Researcher: The surface in question is a patchwork of short helices and proline-rich loops on a DUF4157 domain-containing protein from Micromonosporaceae. The binder is a nanobody, numbered sequentially along its chain.

Target: MTTPPPPDPAPDPTAGPRGRPALRRWPLARSVLTAVNGTTLAGLAVAVLTGAKVRRGRHGILVAEGYRRKVPPATCFTVGSVIITRRSADWLLHEGRAELLAHESRHAGQYAVLGPLFWPAYWAACGYSYLMTGSYGSRNVFERHAGLERGGYADAPLRPWARKLSRNRNP

Starting nanobody: QVQLVESGGGLVRTGGSLRLSCAASGSLSDEYSRKWYRQAPGLQREWIATIYSSGRVYYASSVEGRFTGSRENEETVYLYLNNLEPEDTAVYYCEVLMFSYADDYWGQGTQVTVSS

A model of the two together, with the target as the first chain:
Amino acid sequence: MTTPPPPDPAPDPTAGPRGRPALRRWPLARSVLTAVNGTTLAGLAVAVLTGAKVRRGRHGILVAEGYRRKVPPATCFTVGSVIITRRSADWLLHEGRAELLAHESRHAGQYAVLGPLFWPAYWAACGYSYLMTGSYGSRNVFERHAGLERGGYADAPLRPWARKLSRNRNP
Amino acid sequence: QVQLVESGGGLVRTGGSLRLSCAASGSLSDEYSRKWYRQAPGLQREWIATIYSSGRVYYASSVEGRFTGSRENEETVYLYLNNLEPEDTAVYYCEVLMFSYADDYWGQGTQVTVSS
């Protein structure tokens, strides 16, 4: 019988970009930055154009509930400070989803820092991850920063050829 | 498709213990997490624990210290219920969330009854 690993720390959707304890003003700064750089407006536009209803979330995050499109193939995704979900806002904000909320809130922070440049950077990271593992998320730096497990990504192994290259880079 | 079977429920007295199991079958390669919930009559479903494919476990504050979750393998997880109280009486459900959160699967539930 194996003992379970210790539980991860309680999720903190206010955590700063590096995962350290949040500055008290980070949720406000994140909301302001995503408003100013236009990415929250893009998220609101997605919600309006797809018929999702926008609700106030927590810590400066908005939730667009009732997303009906099949693309992307995810229950939740983030654009600026807007988390768009196929489920209800109550589903997402429930205590049992605190880790998912923290994961998506980290994406909001990435939008705050990178603005619209997040999109090309994210797609490049997806390409890298796919080449290395066959998964768009397992080696995507943005998904690893947001927390792979908390976001629903498996930690896929490197492809055999990529494993060989990784070992050969040691000095 | 994933099928889930919860088992191990029953009648116990206050202070007793039970082990619930959640056995899943089908295509599990994309499993993101296995979660335990409970629902008492007339109440909303309450989240109890999340067990990731890595074996890491988070608990609701209401059960932390009394309940322990573990993963035996890809198919089977357990929830150990210790120091049970009448307030723990509920149907306990298991949920499998798949990669990308596009699909989730639920079991039928197992009844836990704690007598005074």
């Amino acid at each position: 019988m194996t003992t379970p690993p210790p539980p991860d720390p309680a999720p903190d959707p206010t955590a700063g970009p590096r995962g350290r304890p949040a500055l008290r003003r980070w949720p406000l700064a994140r909301s302001v930055l995503t408003a100013v750089n236009g990415t929250t407006l893009a998220g609101l536009a997605v919600a309006v154009l797809t018929g999702a209803k926008v609700r106030r979330g927590r810590h400066g995050i908005l939730v667009a509930e009732g997303y009906r499109r099949k693309v992307p193939p995810a229950t939740c995704f983030t654009v600026g400070s807007v988390i768009i979900t196929r489920r209800s806002a109550d589903w997402l904000l429930h205590e049992g989803r605190a880790e998912l909320l923290a994961h998506e809130s980290r994406h909001a922070g990435q939008y705050a820092v990178l603005g619209p440049l997040f999109w090309p950077a994210y797609w490049a990271a997806c390409g890298y991850s796919y080449l290395m593992t066959g998964s768009y998320g397992s080696r995507n730096v943005f998904e690893r920063h947001a927390g792979l497990e908390r976001g629903g990504y498996a930690d896929a192994p490197l492809r055999p050829w990529a494993r060989k290259l990784s070992r050969n880079r040691n000095p | 498709q994933v099928q889930l079977v919860e088992s191990g429920g029953g009648l116990v007295r206050t202070g007793g213990s039970l082990r619930l199991s959640c056995a899943a079958s089908g295509s599990l390669s994309d499993e993101y997490s296995r979660k335990w919930y409970r629902q008492a009559p007339g109440l909303q479903r309450e989240w109890i624990a999340t067990i990731y494919s890595s074996g890491r476990v988070y608990y609701a504050s209401s059960v932390e210290g009394r309940f322990t979750g573990s993963r035996e393998n890809e198919e089977t997880v357990y929830l150990y219920l210790n120091n049970l109280e009448p307030e723990d009486t509920a149907v306990y459900y298991c949920e499998v969330l798949m990669f990308s959160y596009a699909d989730d699967y639920w079991g039928q539930g197992t009844q836990v009854t704690v007598s005074s």

Modeller: All structures and binding outcomes here are computed, not measured. The starting nanobody, our first incumbent, has no reliable pose, so its contacts are unknown.

Researcher: Would T50->I/R56->Y, in the binder's CDR2, make it bind any differently?

Modeller: Yes, more weakly, in the prediction. The pose stays uncertain, so contacts cannot say why.

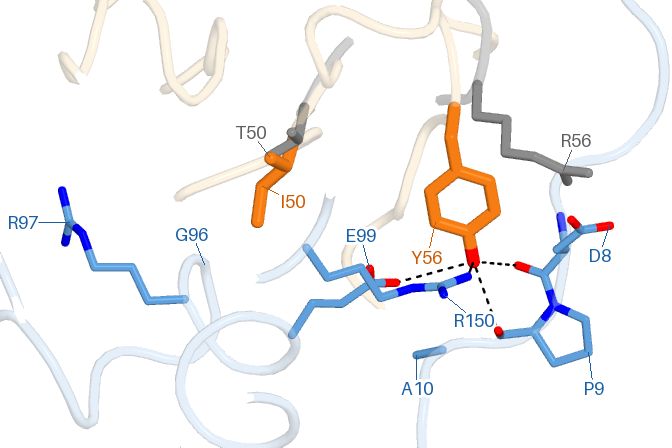
T50->I/R56->Y near target D8, R97 and E99, with old side chains gray, new ones orange and target residues blue. Here and below, any dashes link polar atoms that lie close in one sampled model; only those that persist from model to model count as bonds in the text.

Researcher: Explain what Y52->Q/R56->I/Y58->F does in the same loop.

Modeller: It impairs predicted binding. With no dependable pose, none of the three can be singled out.

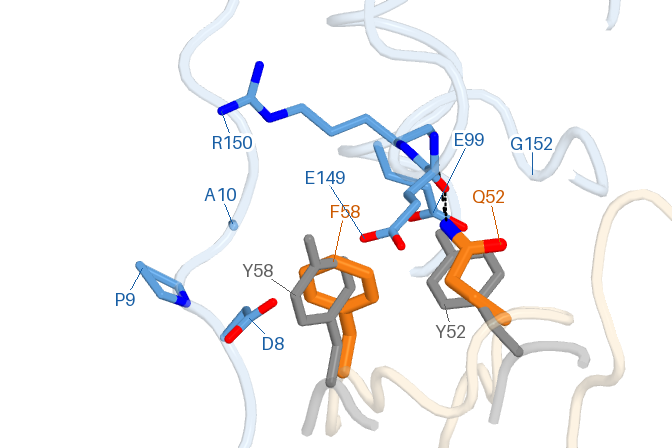
Y52->Q and Y58->F near target D8, E99 and E149.

Researcher: Does Y52->H alone improve complementarity?

Modeller: No, modelled binding worsens. The placement is unresolved, but a smaller, more polar ring seems unwelcome here.

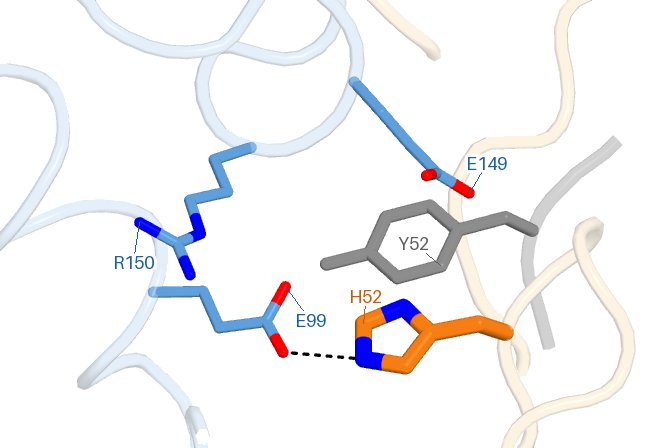
Y52->H near target E99, E149 and R150.

Researcher: Would Y52->A be preferred over the incumbent?

Modeller: No, the incumbent is predicted to bind better. Again no pose is trustworthy, though losing most of the side chain may remove useful nonpolar surface.

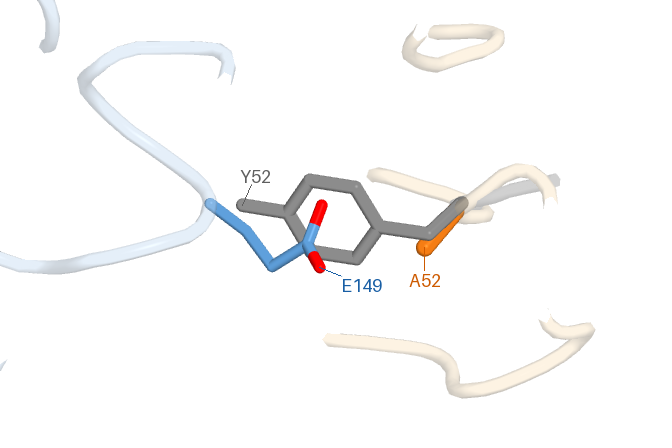
Y52->A near target E149.

Researcher: Would S100->D, in CDR3, change binding?

Modeller: Essentially no, by prediction. The added negative charge leaves the pose unsettled.

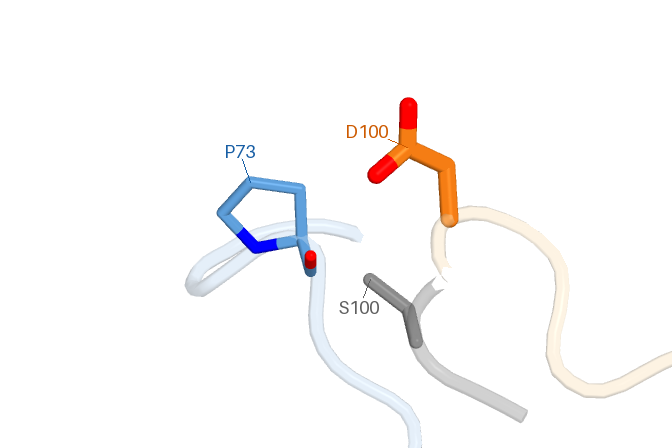
S100->D near target P73.

Researcher: What does Y52->N/S54->Y/Y58->K do in CDR2?

Modeller: It impairs computed binding, and there are no reliable contacts to explain the loss.

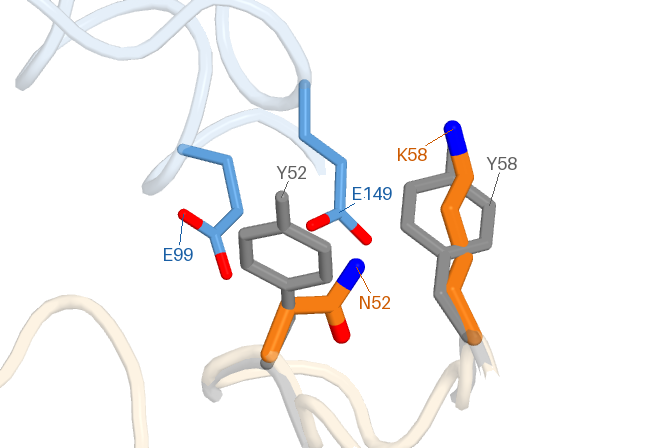
Y52->N and Y58->K near target E99 and E149.

Researcher: Does Y52->N/Y58->I improve the fit?

Modeller: No, predicted binding worsens, still without a clear pose. A polar residue at 52 is a plausible cause, but position 58 changes too.

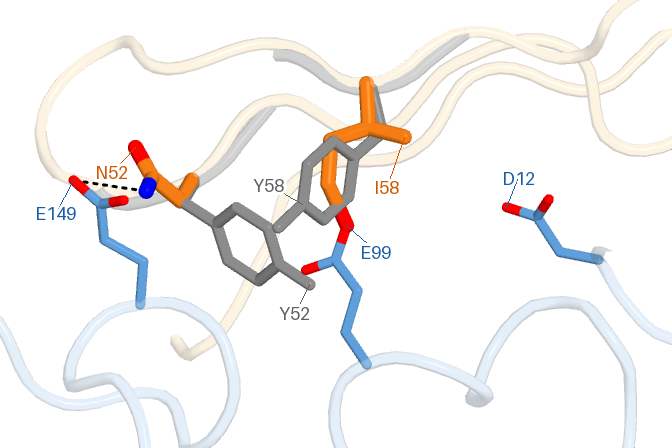
Y52->N/Y58->I near target D12, E99 and E149.

Researcher: Would R56->Y/F99->Y/S100->I, spanning CDR2 and CDR3, be preferred?

Modeller: Yes, it is predicted to bind better and becomes the incumbent. A defined pose appears: binder Y56 rests on target P7, and binder I100 on target P73. Binder Y99 lies against target A74 and hydrogen-bonds with T75, including backbone to backbone. Rings and branched hydrocarbons suit proline and alanine surfaces, which may explain the gain, though no replacement is isolated.

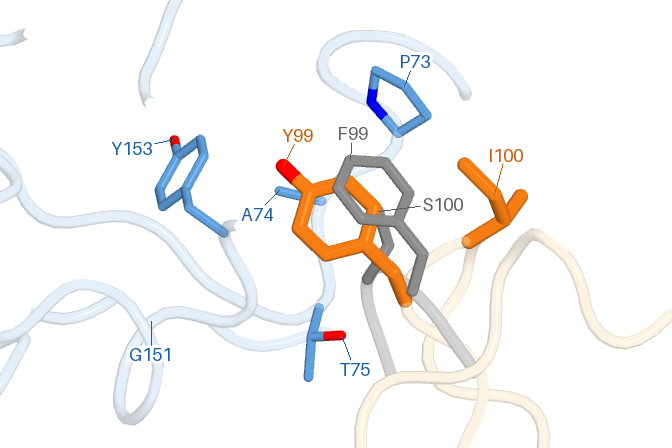
F99->Y and S100->I near target P73, A74, T75 and Y153.

Researcher: In that incumbent, S54 hydrogen-bonds to target E149 and M98 grazes target T75. Binder Y101 packs against target K70, P73 and R86, and pairs backbones with P73. Would S54->N/M98->E/Y101->Q bind differently?

Modeller: Yes, more weakly, according to the prediction, and the pose becomes uncertain. Disturbing the serine's bond or the tyrosine's packing could contribute, as could the new charge.

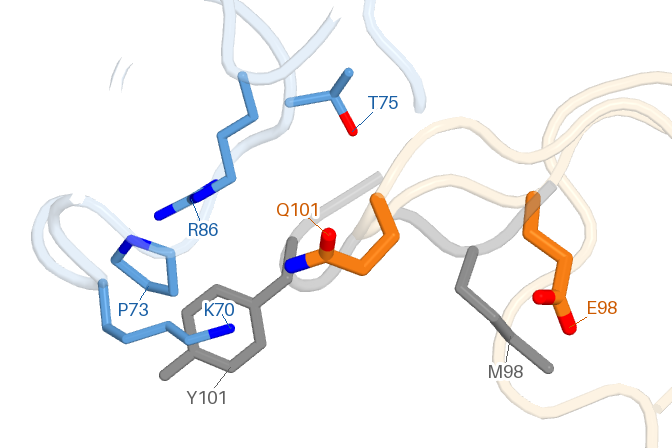
M98->E and Y101->Q near target K70, P73, T75 and R86.

Researcher: Binder T50 only brushes target G96. Explain what T50->R does.

Modeller: It severely impairs predicted binding, and no reliable pose remains. A long, positive side chain probably crowds this spot, close to the target's own R97.

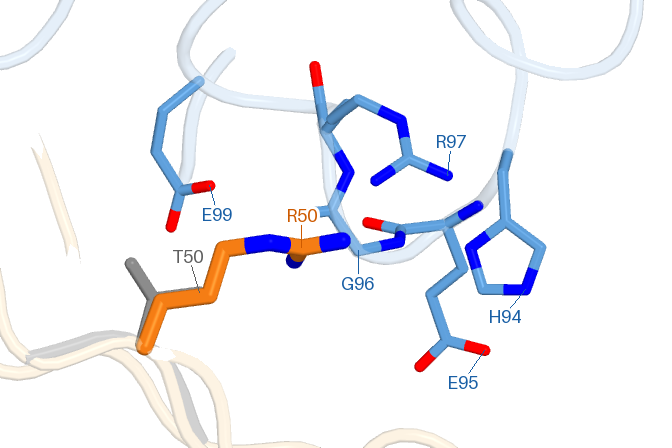
T50->R near target G96, R97 and E99.

Researcher: A102, in CDR3, lies against target T75 and R87, with a backbone hydrogen bond to R87. Does A102->D improve complementarity?

Modeller: Yes, modelled binding improves greatly, and this is the new incumbent. The aspartate forms a salt bridge with target R87, hydrogen-bonds to T75 and packs against T75 and R86. An acid beside two arginines is the likely reason. The pose also shifts: binder K35 gains a salt bridge with target E99, while binder I100 leaves target P73.

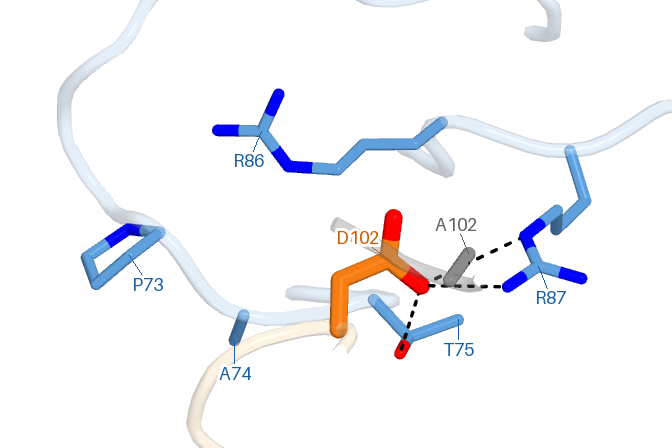
A102->D near target T75, R86 and R87.

Researcher: Binder Y56 now has no consistent contact. Would Y56->S be preferred?

Modeller: No, neither is predicted to bind better, so tyrosine stays. The serine just grazes target D8 and E149, and the hydrogen bond to E149 passes from binder S53 to S54. The ring seems dispensable in this pose.

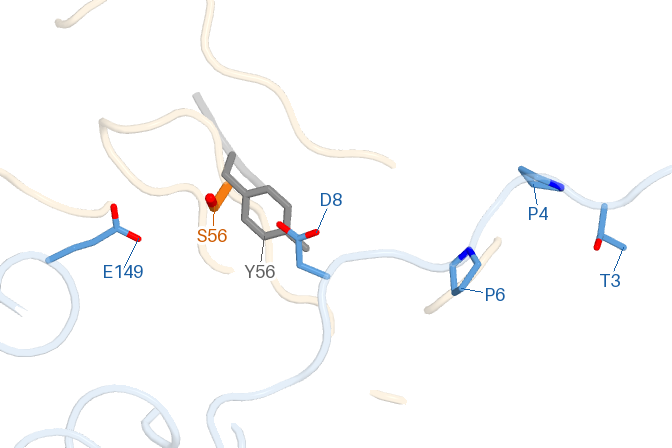
Y56->S near target P4, D8 and E149.

Researcher: Binder S54 lightly touches target E149, and binder E95 forms a salt bridge with target R97. Binder I100 pairs backbones with target A74 and packs against G152 and Y153. Would S54->F/E95->M/I100->Y bind differently?

Modeller: Yes, far more weakly in the prediction, with no dependable pose. Methionine cannot keep the salt bridge, and two new rings may not fit, but these effects cannot be separated.

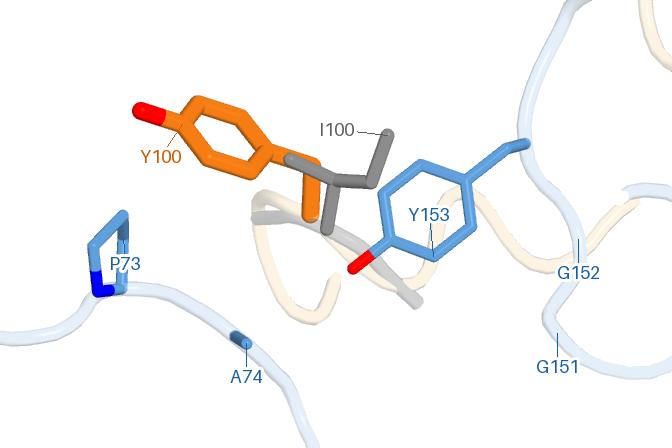
I100->Y near target A74, G152 and Y153.

Researcher: Binder Y52 lies against target E99 and E149, with I100 placed as before. What does Y52->H/I100->S do?

Modeller: It greatly impairs computed binding and unsettles the pose. Both replacements reduce nonpolar surface. Histidine at 52 is also unfavorable alone in the starting nanobody, so I100->S need not be the whole cause.

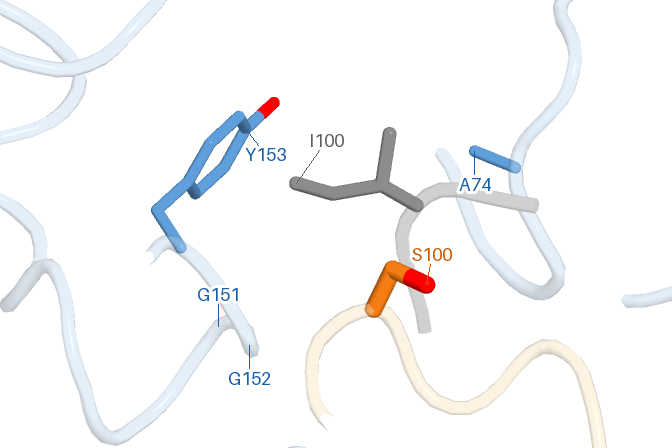
I100->S near target A74, G152 and Y153.

Researcher: Does Y52->F, against those same glutamates, improve complementarity?

Modeller: Yes, predicted binding improves, and it takes over as incumbent. Phenylalanine keeps both contacts, so they don't explain the gain. Perhaps the ring packs on the glutamates' carbon stems, and the hydroxyl costs more to bury than it returns.

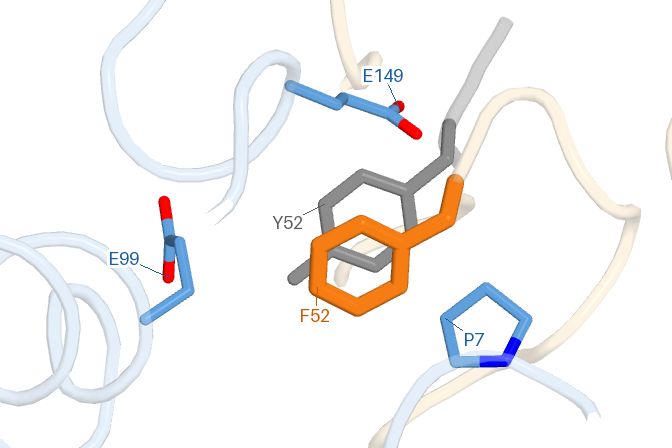
Y52->F near target P7, E99 and E149.

Researcher: Binder F52 touches target E99 and E149, and binder Y101 rests on target P73. Would F52->L/Y101->S be preferred?

Modeller: Yes, it is expected to bind better, and both replacements carry forward. Leucine keeps only the E149 contact, and serine skims target P73 and A74. The binder's CDR1 gains hydrogen bonds, from D30 to target S135, E31 to target Y153 and Y32 to target G152, although binder Y99 loses one to target E99. Smaller side chains may let CDR1 settle closer, but neither earns the credit alone.

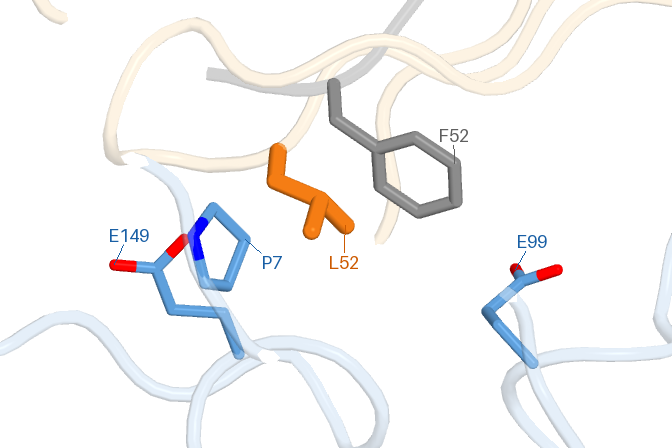
F52->L near target P7, E99 and E149.

Researcher: Binder S54 now hydrogen-bonds to target E149 through both side chain and backbone. Would S54->T bind differently?

Modeller: Yes, modelled binding is weaker. Threonine lies against target D8 instead, and the bonds from binder D30 and E31 disappear too. The extra methyl probably spoils the geometry that presents the hydroxyl to E149.

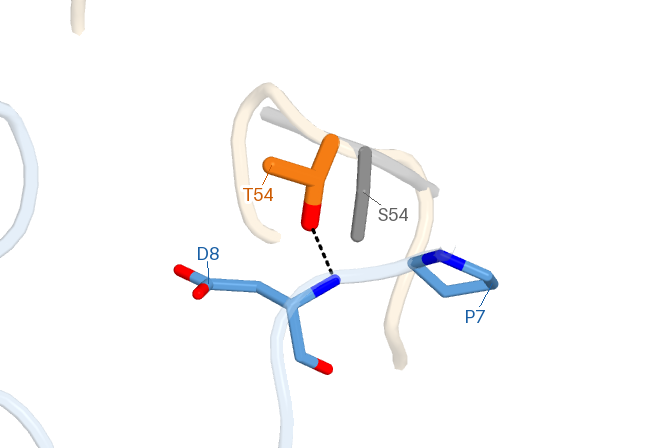
S54->T near target P7 and D8.

Researcher: Binder D30 bonds to target S135, binder E31 packs on target G152 and Y153 and bonds to Y153, and binder I100 pairs backbones with target A74. Explain what D30->N/E31->I/I100->H does.

Modeller: It sharply impairs predicted binding. Neither new CDR1 residue holds a contact, and histidine bonds to the backbone of target P73 instead. Binder Y32 and S33 also lose their hydrogen bonds to target G152 and R97. A loosened CDR1 is a likely cause, though histidine may contribute.

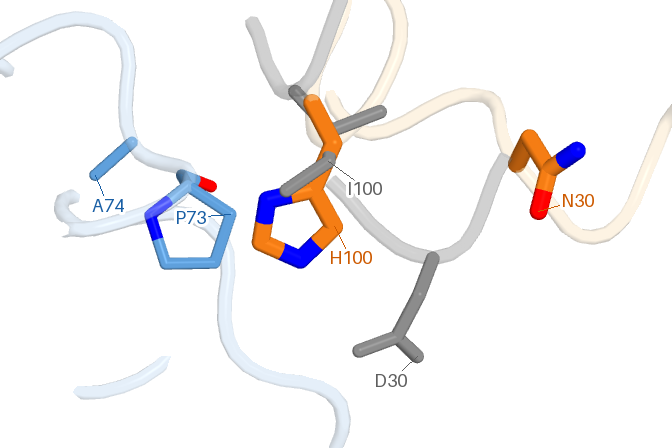
D30->N and I100->H near target P73 and A74.

Researcher: Which design is best overall?

Modeller: The one carrying Y52->L/R56->Y/F99->Y/S100->I/Y101->S/A102->D. It has a confident modelled interface and is predicted to bind far better than the start.

Final nanobody: QVQLVESGGGLVRTGGSLRLSCAASGSLSDEYSRKWYRQAPGLQREWIATILSSGYVYYASSVEGRFTGSRENEETVYLYLNNLEPEDTAVYYCEVLMYISDDDYWGQGTQVTVSS

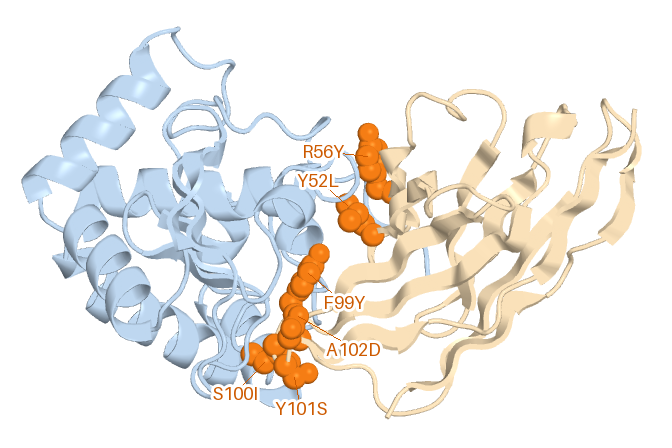
The whole final complex, with the target pale blue, the binder pale orange and side chains that differ from the start as orange spheres.

Researcher: What does this target want from a binder?

Modeller: The predictions favor acids facing its arginines, most clearly binder D102 at target R87. In the final model, binder D104 also pairs with R87, binder E95 with target R97, and binder K35 with target E99, though none of these three is tested alone.

They favor a sizeable nonpolar residue at binder 52, phenylalanine or leucine, and serine at 54, both facing target E149. Binder Y99 and I100 pair backbones with target T75 and A74, while binder D30, E31 and Y32 hydrogen-bond to target S135, Y153 and G152. The evidence for these side chains comes only from combined replacements. Binder positions 56 and 101 appear to tolerate serine.

The predictions argue against arginine at binder 50, alanine or histidine at 52, and even the modest step to threonine at 54. More tentatively, they discourage giving up I100 or the acids at 30, 31 and 95.